# Nanobody substitutions against an ABM domain-containing protein

The target was an ABM domain-containing protein from Pseudomonadota.

Target sequence: MFVLLVELQADQGRSEELESLLRSLVALAEHEPGTLFYAVQRPQVETDTFVLYEYYEDKAAWETHMNSEPVQNKIKCFESLLKVSPKIIFHDVVSATAISNGPRT

Starting nanobody, numbered sequentially along the chain: QVQLVESGGGLVQPGGSLRLSCAASGFTISENFMGWYRQAPGKQRELVARFSSSGRTAYADSVKGRFTISGDNAKNTVYLQMNSLKPEDTAVYYCNAEIFRGDGIAYLEMYWGQGTQVTVSS

Computed backbone of the complex, before any changes:
Amino acid sequence: MFVLLVELQADQGRSEELESLLRSLVALAEHEPGTLFYAVQRPQVETDTFVLYEYYEDKAAWETHMNSEPVQNKIKCFESLLKVSPKIIFHDVVSATAISNGPRT
Amino acid sequence: QVQLVESGGGLVQPGGSLRLSCAASGFTISENFMGWYRQAPGKQRELVARFSSSGRTAYADSVKGRFTISGDNAKNTVYLQMNSLKPEDTAVYYCNAEIFRGDGIAYLEMYWGQGTQVTVSS
């Protein structure tokens, strides 16, 4: 498994636009065969911060996601929506329950 | 400082070939994502080709089979071989880098070159 945590900070007044963009990324990820889990969260306290958990079968699956034209069309919008560059922490999985994959159509 | 310098653009007849180069400095292409985009007048910038450090590539449907992206790690340079050029390939071509900068905690940074003009005359 290839796992990363992503933190995104929306620029002032851009949180709703960023959320809409991130929802569209989730929709794309639903149809990517090597993407096991792709979740977008916010802190329960109202903030401009979004946190993503991304789980891929392997590094090649993550590279396929990053090379995807529809995904890149969304990511290029980050330049105008974010206060700072996306923060990324790559992880080794120590232990996990099984990831339930419902129908992905 | 990160710099991307494109070269190799020019005027070419339909059916001709060109090879674009993107010389990178300030980072190593071998650990990052590199790409070529293009923008015709009045149109949005669109993806042409992408290249990961592991050699994985992706192409826009409109260029598949005609264009090839490649890298030379020793020269820190990315190439776009463009064959069977058509008038609709006329655009400014931009080199792009997506760099994961940092140690332990990475930051995704996006950089663009100044562009090189490709003109395919009918």
């Amino acid at each position: 498994m290839f796992v990363l945590l992503v933190e995104l900070q929306a620029d002032q007044g851009r949180s709703e636009e960023l959320e809409s963009l991130l929802r569209s990324l989730v929709a794309l990820a639903e149809h990517e065969p090597g993407t096991l889990f792709y979740a977008v969260q916010r802190p329960q306290v109202e903030t401009d911060t979004f946190v993503l958990y991304e789980y891929y079968e392997d590094k090649a699956a993550w590279e396929t996601h990053m090379n995807s034209e529809p995904v890149q069309n969304k990511i290029k919008c980050f330049e105008s929506l974010l206060k700072v560059s996306p923060k990324i922490i790559f992880h080794d999985v120590v232990s996990a329950t099984a990831i339930s994959n419902g129908p992905r159509t | 400082q990160v710099q991307l310098v494109e070269s190799g653009g020019g005027l070419v007849q339909p059916g001709g070939s060109l090879r674009l180069s993107c010389a990178a400095s300030g980072f190593t292409i071998s650990e990052n994502f590199m790409g070529w985009y293009r923008q015709a007048p009045g149109k949005q910038r669109e993806l042409v080709a992408r290249f990961s450090s592991s050699g994985r590539t992706a192409y826009a449907d409109s260029v598949k089979g005609r264009f090839t992206i490649s890298g030379d790690n020793a020269k820190n340079t990315v190439y776009l071989q463009m064959n069977s050029l058509k008038p609709e390939d006329t655009a400014v071509y931009y080199c792009n880098a997506e760099i994961f900068r940092g140690d332990g905690i990475a930051y995704l940074e996006m950089y663009w070159g100044q562009g090189t003009q490709v003109t395919v005359s009918s």

All structures and outcomes here were computed, with each design scored at its predicted interface, and none was measured.

## 1. R50H

In the nanobody's CDR2, Arg50 hydrogen-bonded to the target's Asn67 and Met66 backbone, and lay against Asn67 and Gln72. With histidine there, the design was far inferior to the start by the score. It could not be placed reliably on the target, so its contacts were unknown. Histidine probably lacked the reach to replace arginine's hydrogen bonds.

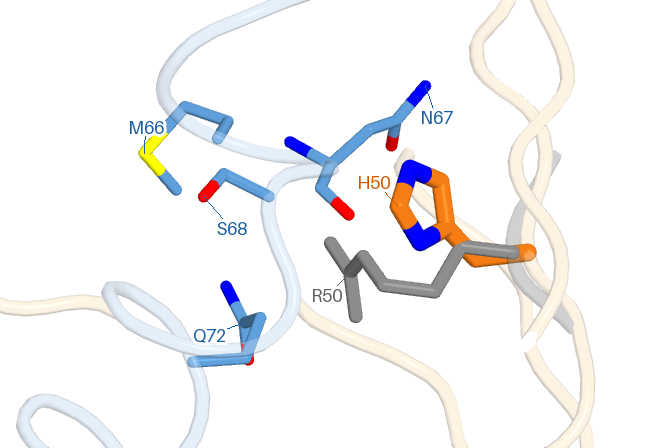
R50H overlaid on the earlier design's pose near Met66, Asn67 and Gln72, with the old side chain gray, the new one orange and target residues blue. The close-ups each come from a single predicted structure, whose polar contacts are dashed; the text counts only contacts that most of the models share.

## 2. A106F

Ala106, in CDR3, made a backbone-to-backbone hydrogen bond with Ile88 on a target strand. Phenylalanine made the modelled interaction stronger, and this design became the running best. Phe106 kept that bond and rested against the target's Phe90, likely covering nonpolar surface that alanine could not reach. The binder's Arg56 also gained a salt bridge to Glu63.

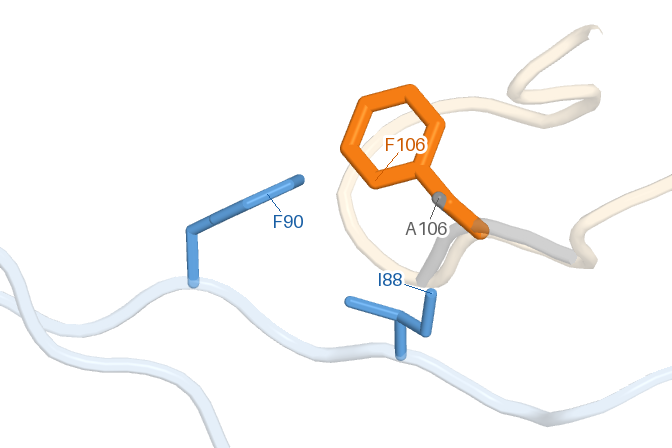
A106F beside the target's Ile88 and Phe90.

## 3. F33Y

Phe33, in CDR1, sat against the target's helical residues Trp62, Glu63, Met66 and Asn67. The tyrosine design scored far below the running best. No dependable pose emerged, but the added hydroxyl may have been too bulky or polar for a close-fitting site.

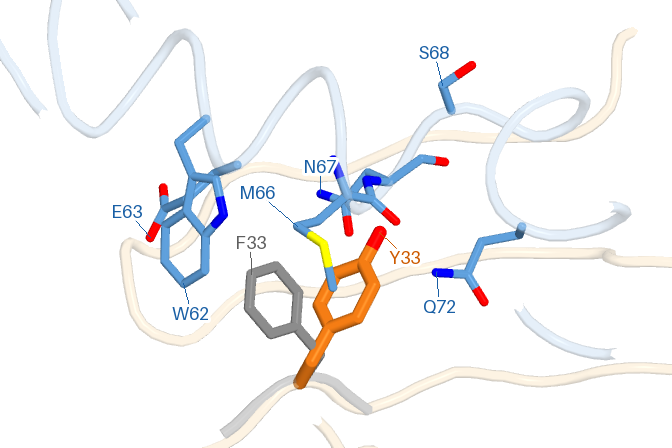
F33Y superimposed on the earlier design's pose, near the target's Trp62, Glu63, Met66 and Asn67.

## 4. R56V, E109H, M110F

In CDR2, Arg56 touched the target's Ala60, salt-bridged to Glu63 and made a backbone hydrogen bond to Asn67. In CDR3, Glu109 grazed Ser85 and Met110 leaned on Lys76. Together the substitutions proved superior by the score and were carried forward.

Val56 gave up the salt bridge but kept the backbone bond and fitted against Ala60, Glu63 and Thr64. His109 hydrogen-bonded to Ser85, while Phe110 met Ile75 and Glu79. The new packing and hydrogen bond plausibly outweighed the lost charge pair, though no single substitution could be credited.

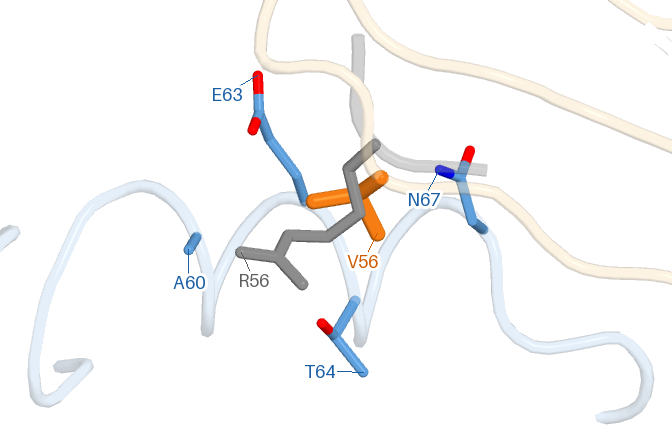
R56V with the target's Ala60, Glu63, Thr64 and Asn67.

## 5. F106W, L108P, F110D

These CDR3 substitutions replaced Phe106, on the target's Ile88 and Phe90; Leu108, backbone-bonded to Pro86; and Phe110, on Ile75 and Glu79. The modelled interaction became much weaker.

Trp106 preserved its predecessor's contacts. Pro108 touched Pro86 and Ile88 but lost the backbone bond, as expected of a residue without an amide hydrogen. Asp110 traded nonpolar packing for a salt bridge to Lys76. Hydrogen bonds from the binder's Arg50 and Glu98 to Gln72, and from His109 to Ser85, also vanished, suggesting a wider disturbance.

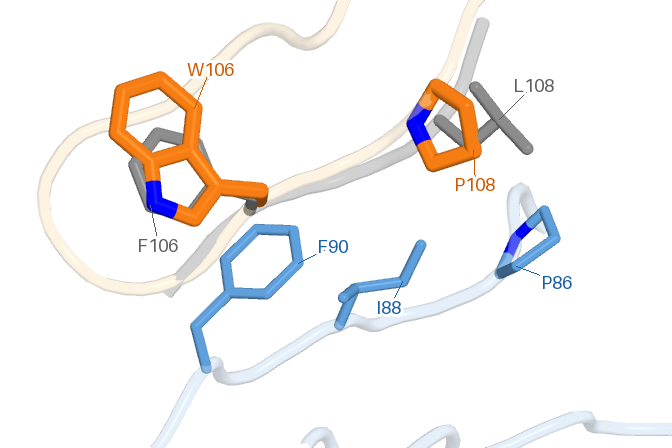
F106W and L108P alongside the target's Pro86, Ile88 and Phe90.

## 6. S52N, F106Q, L108I

Ser52, in CDR2, hydrogen-bonded to the target's Glu63, while Phe106 and Leu108 held Ile88, Phe90 and Pro86. By the score, this combination fell well short of the running best.

Asn52 touched Glu63 without the hydrogen bond, and the binder's Val56 left Ala60 and Thr64. Gln106 retained the same partners, though its polar amide probably suited Phe90 less. Ile108 kept its Pro86 bond, added one to Ser85 and touched Ile88. Loosening around CDR2 may have offset those gains.

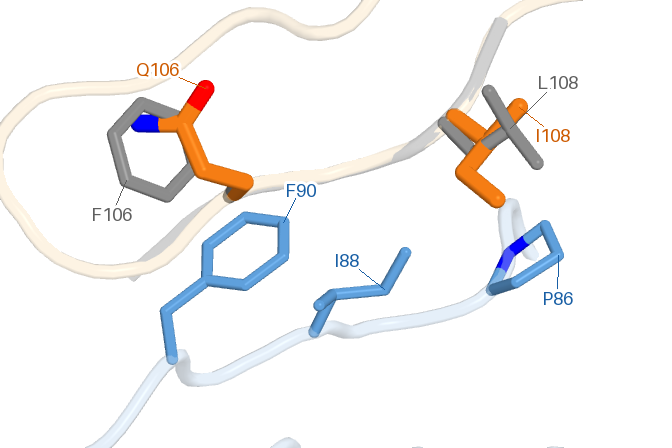
F106Q and L108I next to the target's Pro86, Ile88 and Phe90.

## 7. F33Y, N96M, F106Y

Phe33 covered the target's Trp62 and Met66 patch, Asn96 in CDR3 had no consistent partner, and Phe106 contacted Ile88 and Phe90. A large drop in predicted interaction strength followed.

Tyr33 only skimmed Trp62, Glu63 and Asn67, and the binder's Ser52 lost Glu63. Met96 brushed Gln72, and Tyr106 preserved the strand contacts. F33Y was the likeliest cause, given its result alone in design 3.

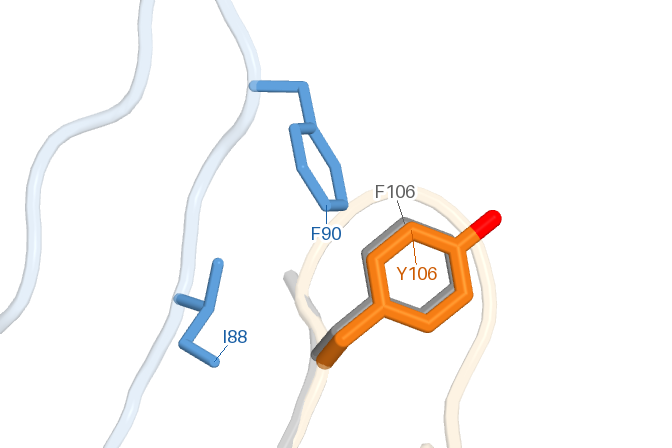
F106Y facing the target's Ile88 and Phe90.

## 8. F33H

Histidine alone replaced Phe33, which lay on the target's Trp62, Glu63, Met66 and Asn67. The modelled interaction got weaker. His33 made no lasting contact, and the binder's Ser52 and Val56 lost packing. Its Glu46 and Asp61 also came near the like-charged target residue Glu69. The smaller, more polar ring apparently could not keep this region seated.

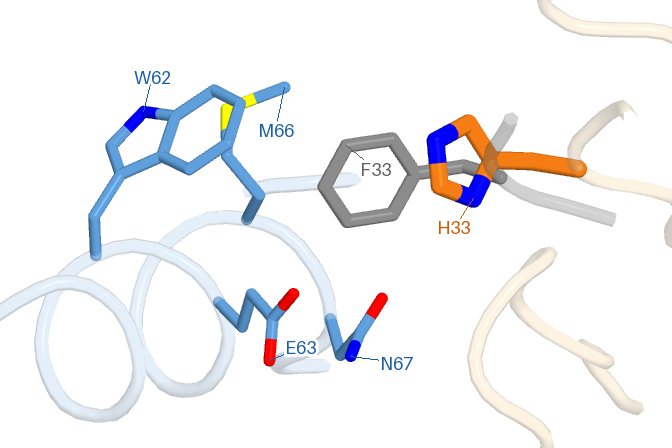
F33H near the target's Trp62, Glu63, Met66 and Asn67.

## 9. N96E

Asn96, at the base of CDR3, had no regular contact with the target. Glutamate was superior by the score, making this design the running best.

Glu96 lay against the target's Lys76 and formed a salt bridge with it. The binder's Phe110 also settled onto Lys76, although framework residue Trp112 lost its hydrogen bond to Glu79. Extra length and a negative charge likely let position 96 engage a lysine that asparagine had missed.

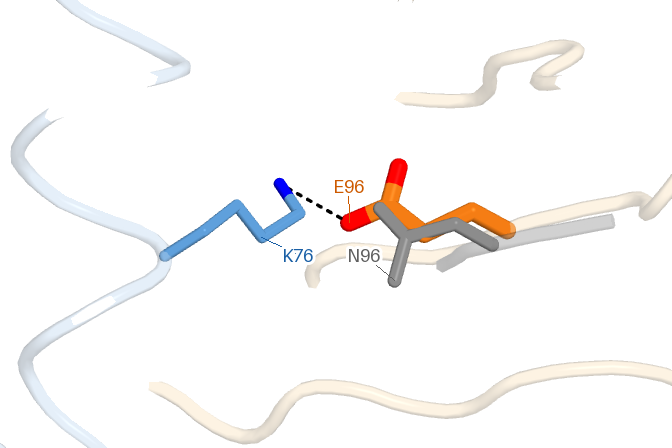
N96E beside the target's Lys76.

## 10. S52Y, I105L, L108I

Ser52 hydrogen-bonded to the target's Glu63, Ile105 in CDR3 rested on Lys87 and Ile89, and Leu108 paired with Pro86. This design was markedly inferior by the score.

Tyr52 exchanged the Glu63 hydrogen bond for one to Lys59, and Val56 lost Ala60. Leu105 kept the same partners, Ile108 again added Ser85 and Ile88, and the binder's Glu31 gained a salt bridge to Lys59. The contacts did not clearly explain the drop. As in design 6, the lost Glu63 bond was a suspect, but both designs also carried L108I.

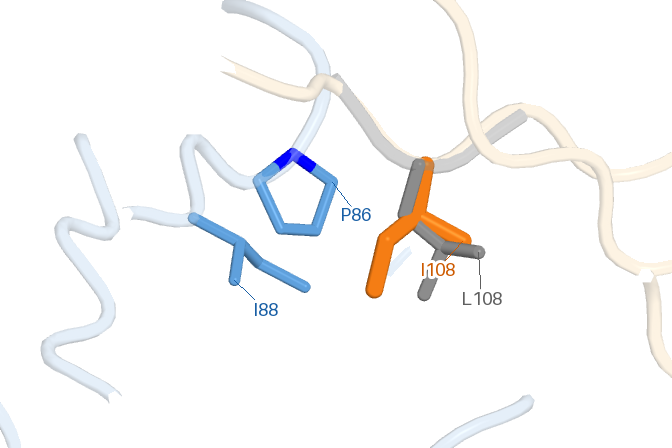
L108I with the target's Pro86 and Ile88.

## 11. F33S, S54Y, F110V

Phe33 lay on the target's Trp62 and Met66 patch, Ser54 in CDR2 hydrogen-bonded to Glu63 through side chain and backbone, and Phe110 covered Ile75 and Lys76. The substitutions greatly weakened the modelled interaction.

Ser33 scarcely reached Asn67, and Val110 scarcely reached Lys76. Tyr54 lay across Lys59, Ala60 and Glu63 but kept only the backbone bond, while the binder's Val56 and Ala58 lost Asn67. Shrinking both phenylalanines probably removed more packing than tyrosine supplied.

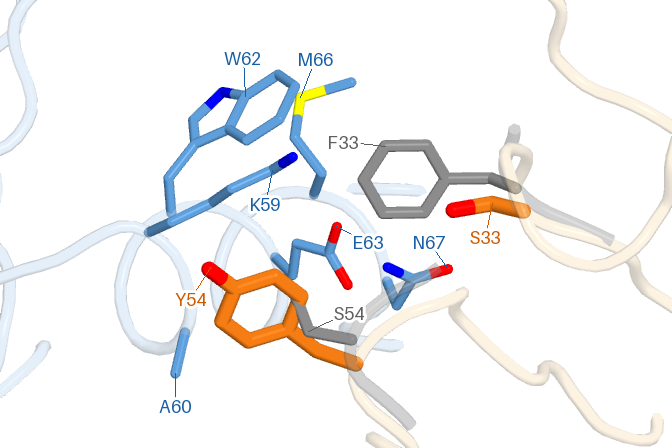
S54Y and F33S among the target's Lys59, Ala60, Trp62, Glu63, Met66 and Asn67.

## 12. V56R, E96N, F106V

Val56 contacted the target's Ala60, Glu63 and Asn67, Glu96 paired with Lys76, and Phe106 sat on Ile88 and Phe90. The score put this design far behind the running best.

Arg56 restored its salt bridge to Glu63, but Asn96 lost Lys76, as did the polar contacts from the binder's Tyr37 and Glu98. Val106 kept its backbone bond and still touched Phe90 with a smaller surface. Losing the network around Lys76 likely contributed, consistent with design 9.

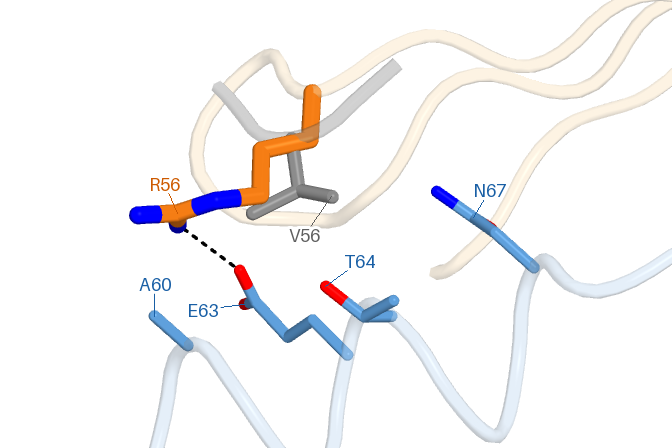
V56R near the target's Ala60, Glu63, Thr64 and Asn67.

## 13. F100E, I105A, Y107R

In CDR3, Phe100 nestled against the target's Trp62, Ile88 and Phe90, Ile105 against Lys87 and Ile89, and Tyr107 against Lys87. The predicted interaction came out much weaker.

Glu100 hardly met the hydrophobic cluster, and Ala105 lost Ile89. Arg107 spread over Val84, Ser85 and Lys87 and hydrogen-bonded to the Ser85 backbone. That probably could not repay the lost nonpolar packing, although the substitutions were not tested separately.

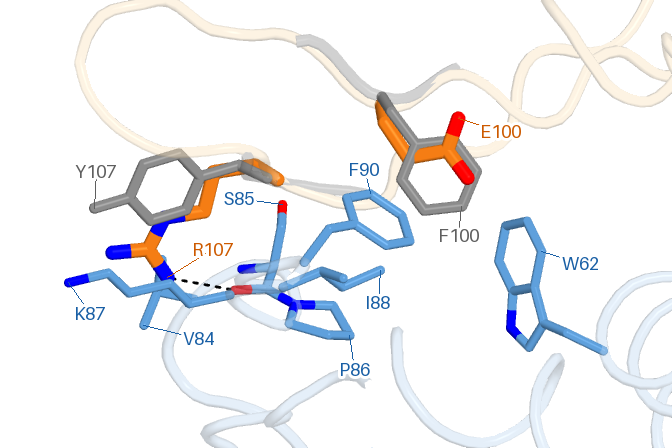
Y107R and F100E with the target's Trp62, Val84 through Ile88, and Phe90.

## 14. F33R

Arginine took the place of Phe33 on the target's Trp62, Glu63, Met66 and Asn67. The result was far inferior by the score. Arg33 reached Trp62 and Met66 but formed no salt bridge with Glu63, and the binder's Val56 lost its backbone bond to Asn67. A flexible, charged chain seemed a poor stand-in for a flat nonpolar ring.

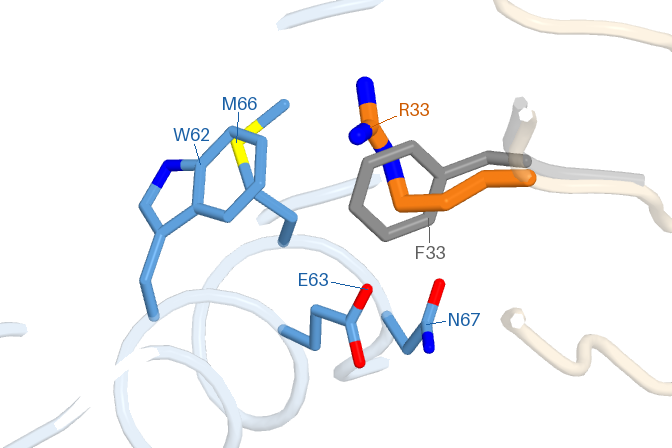
F33R at the target's Trp62, Glu63, Met66 and Asn67.

## 15. F33G, E96L, Y107L

Phe33 occupied the target's Trp62 and Met66 patch, Glu96 salt-bridged to Lys76, and Tyr107 leaned on Lys87. Modelled interaction strength fell sharply.

Gly33 had no stable contact, Leu96 touched Lys76 without a charge to pair with it, and Leu107 stayed on Lys87. Hydrogen bonds from the binder's Arg50 to Gln72 and Ser52 to Glu63 disappeared. Removing both the ring and the salt bridge probably accounted for much of the loss.

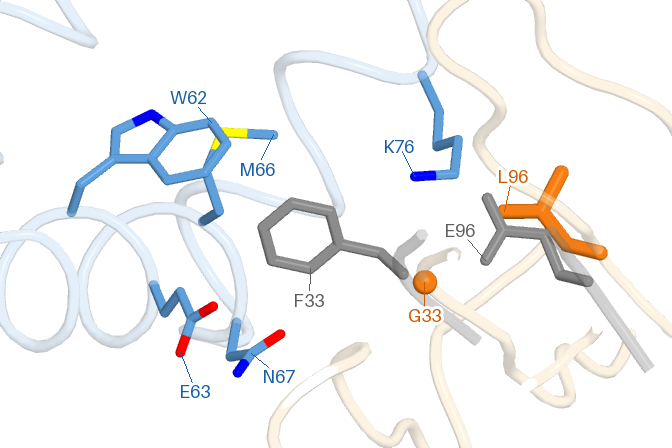
F33G and E96L with the target's Trp62, Glu63, Met66, Asn67 and Lys76.

## 16. F51H

Phe51, in CDR2, only grazed the target's Asn67. Histidine left the modelled interaction essentially unchanged, and the substitution was not kept. His51 was just as marginal, suggesting that this side chain contributed little to the interface.

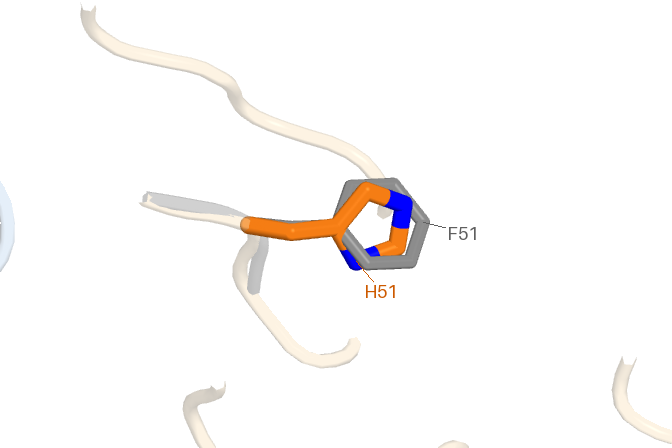
F51H, with no target residue close enough to be drawn.

## What the predictions favored

Design 9 was the best overall, carrying R56V, N96E, A106F, E109H and M110F. It was far superior to the start by the score, and its interface was predicted with confidence.

Final sequence: QVQLVESGGGLVQPGGSLRLSCAASGFTISENFMGWYRQAPGKQRELVARFSSSGVTAYADSVKGRFTISGDNAKNTVYLQMNSLKPEDTAVYYCEAEIFRGDGIFYLHFYWGQGTQVTVSS

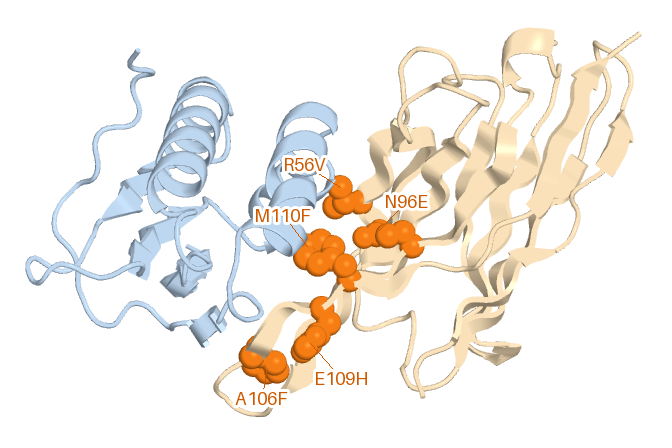
The whole final complex, with the target pale blue, the binder pale orange and side chains that differ from the start as orange spheres.

On the target's helical face, the predictions favored Phe33 over Trp62 and Met66, and every design that replaced it scored lower. They also favored the long Arg50 at Asn67 and Gln72. The best design kept small hydrogen-bonding residues, Ser52 through Ser54, at Glu63, with compact Val56 alongside. At the target's Lys76, an acidic partner at binder position 96 was favored, joined by Glu98, Tyr37 and packing from Phe110.

Along the target's strand and adjoining loop, the favored arrangement combined backbone hydrogen bonds from binder positions 106 and 108 with nonpolar Phe100, Ile105 and Phe106, plus His109 at Ser85. Phe106 and Glu96 had the clearest support among the gains, since each helped alone.

The predictions argued against replacing Phe33 or swapping Arg50 for histidine. Less certainly, because these came in combinations, they disfavored larger residues at 52, a charge at 100, proline at 108 and small side chains at 110.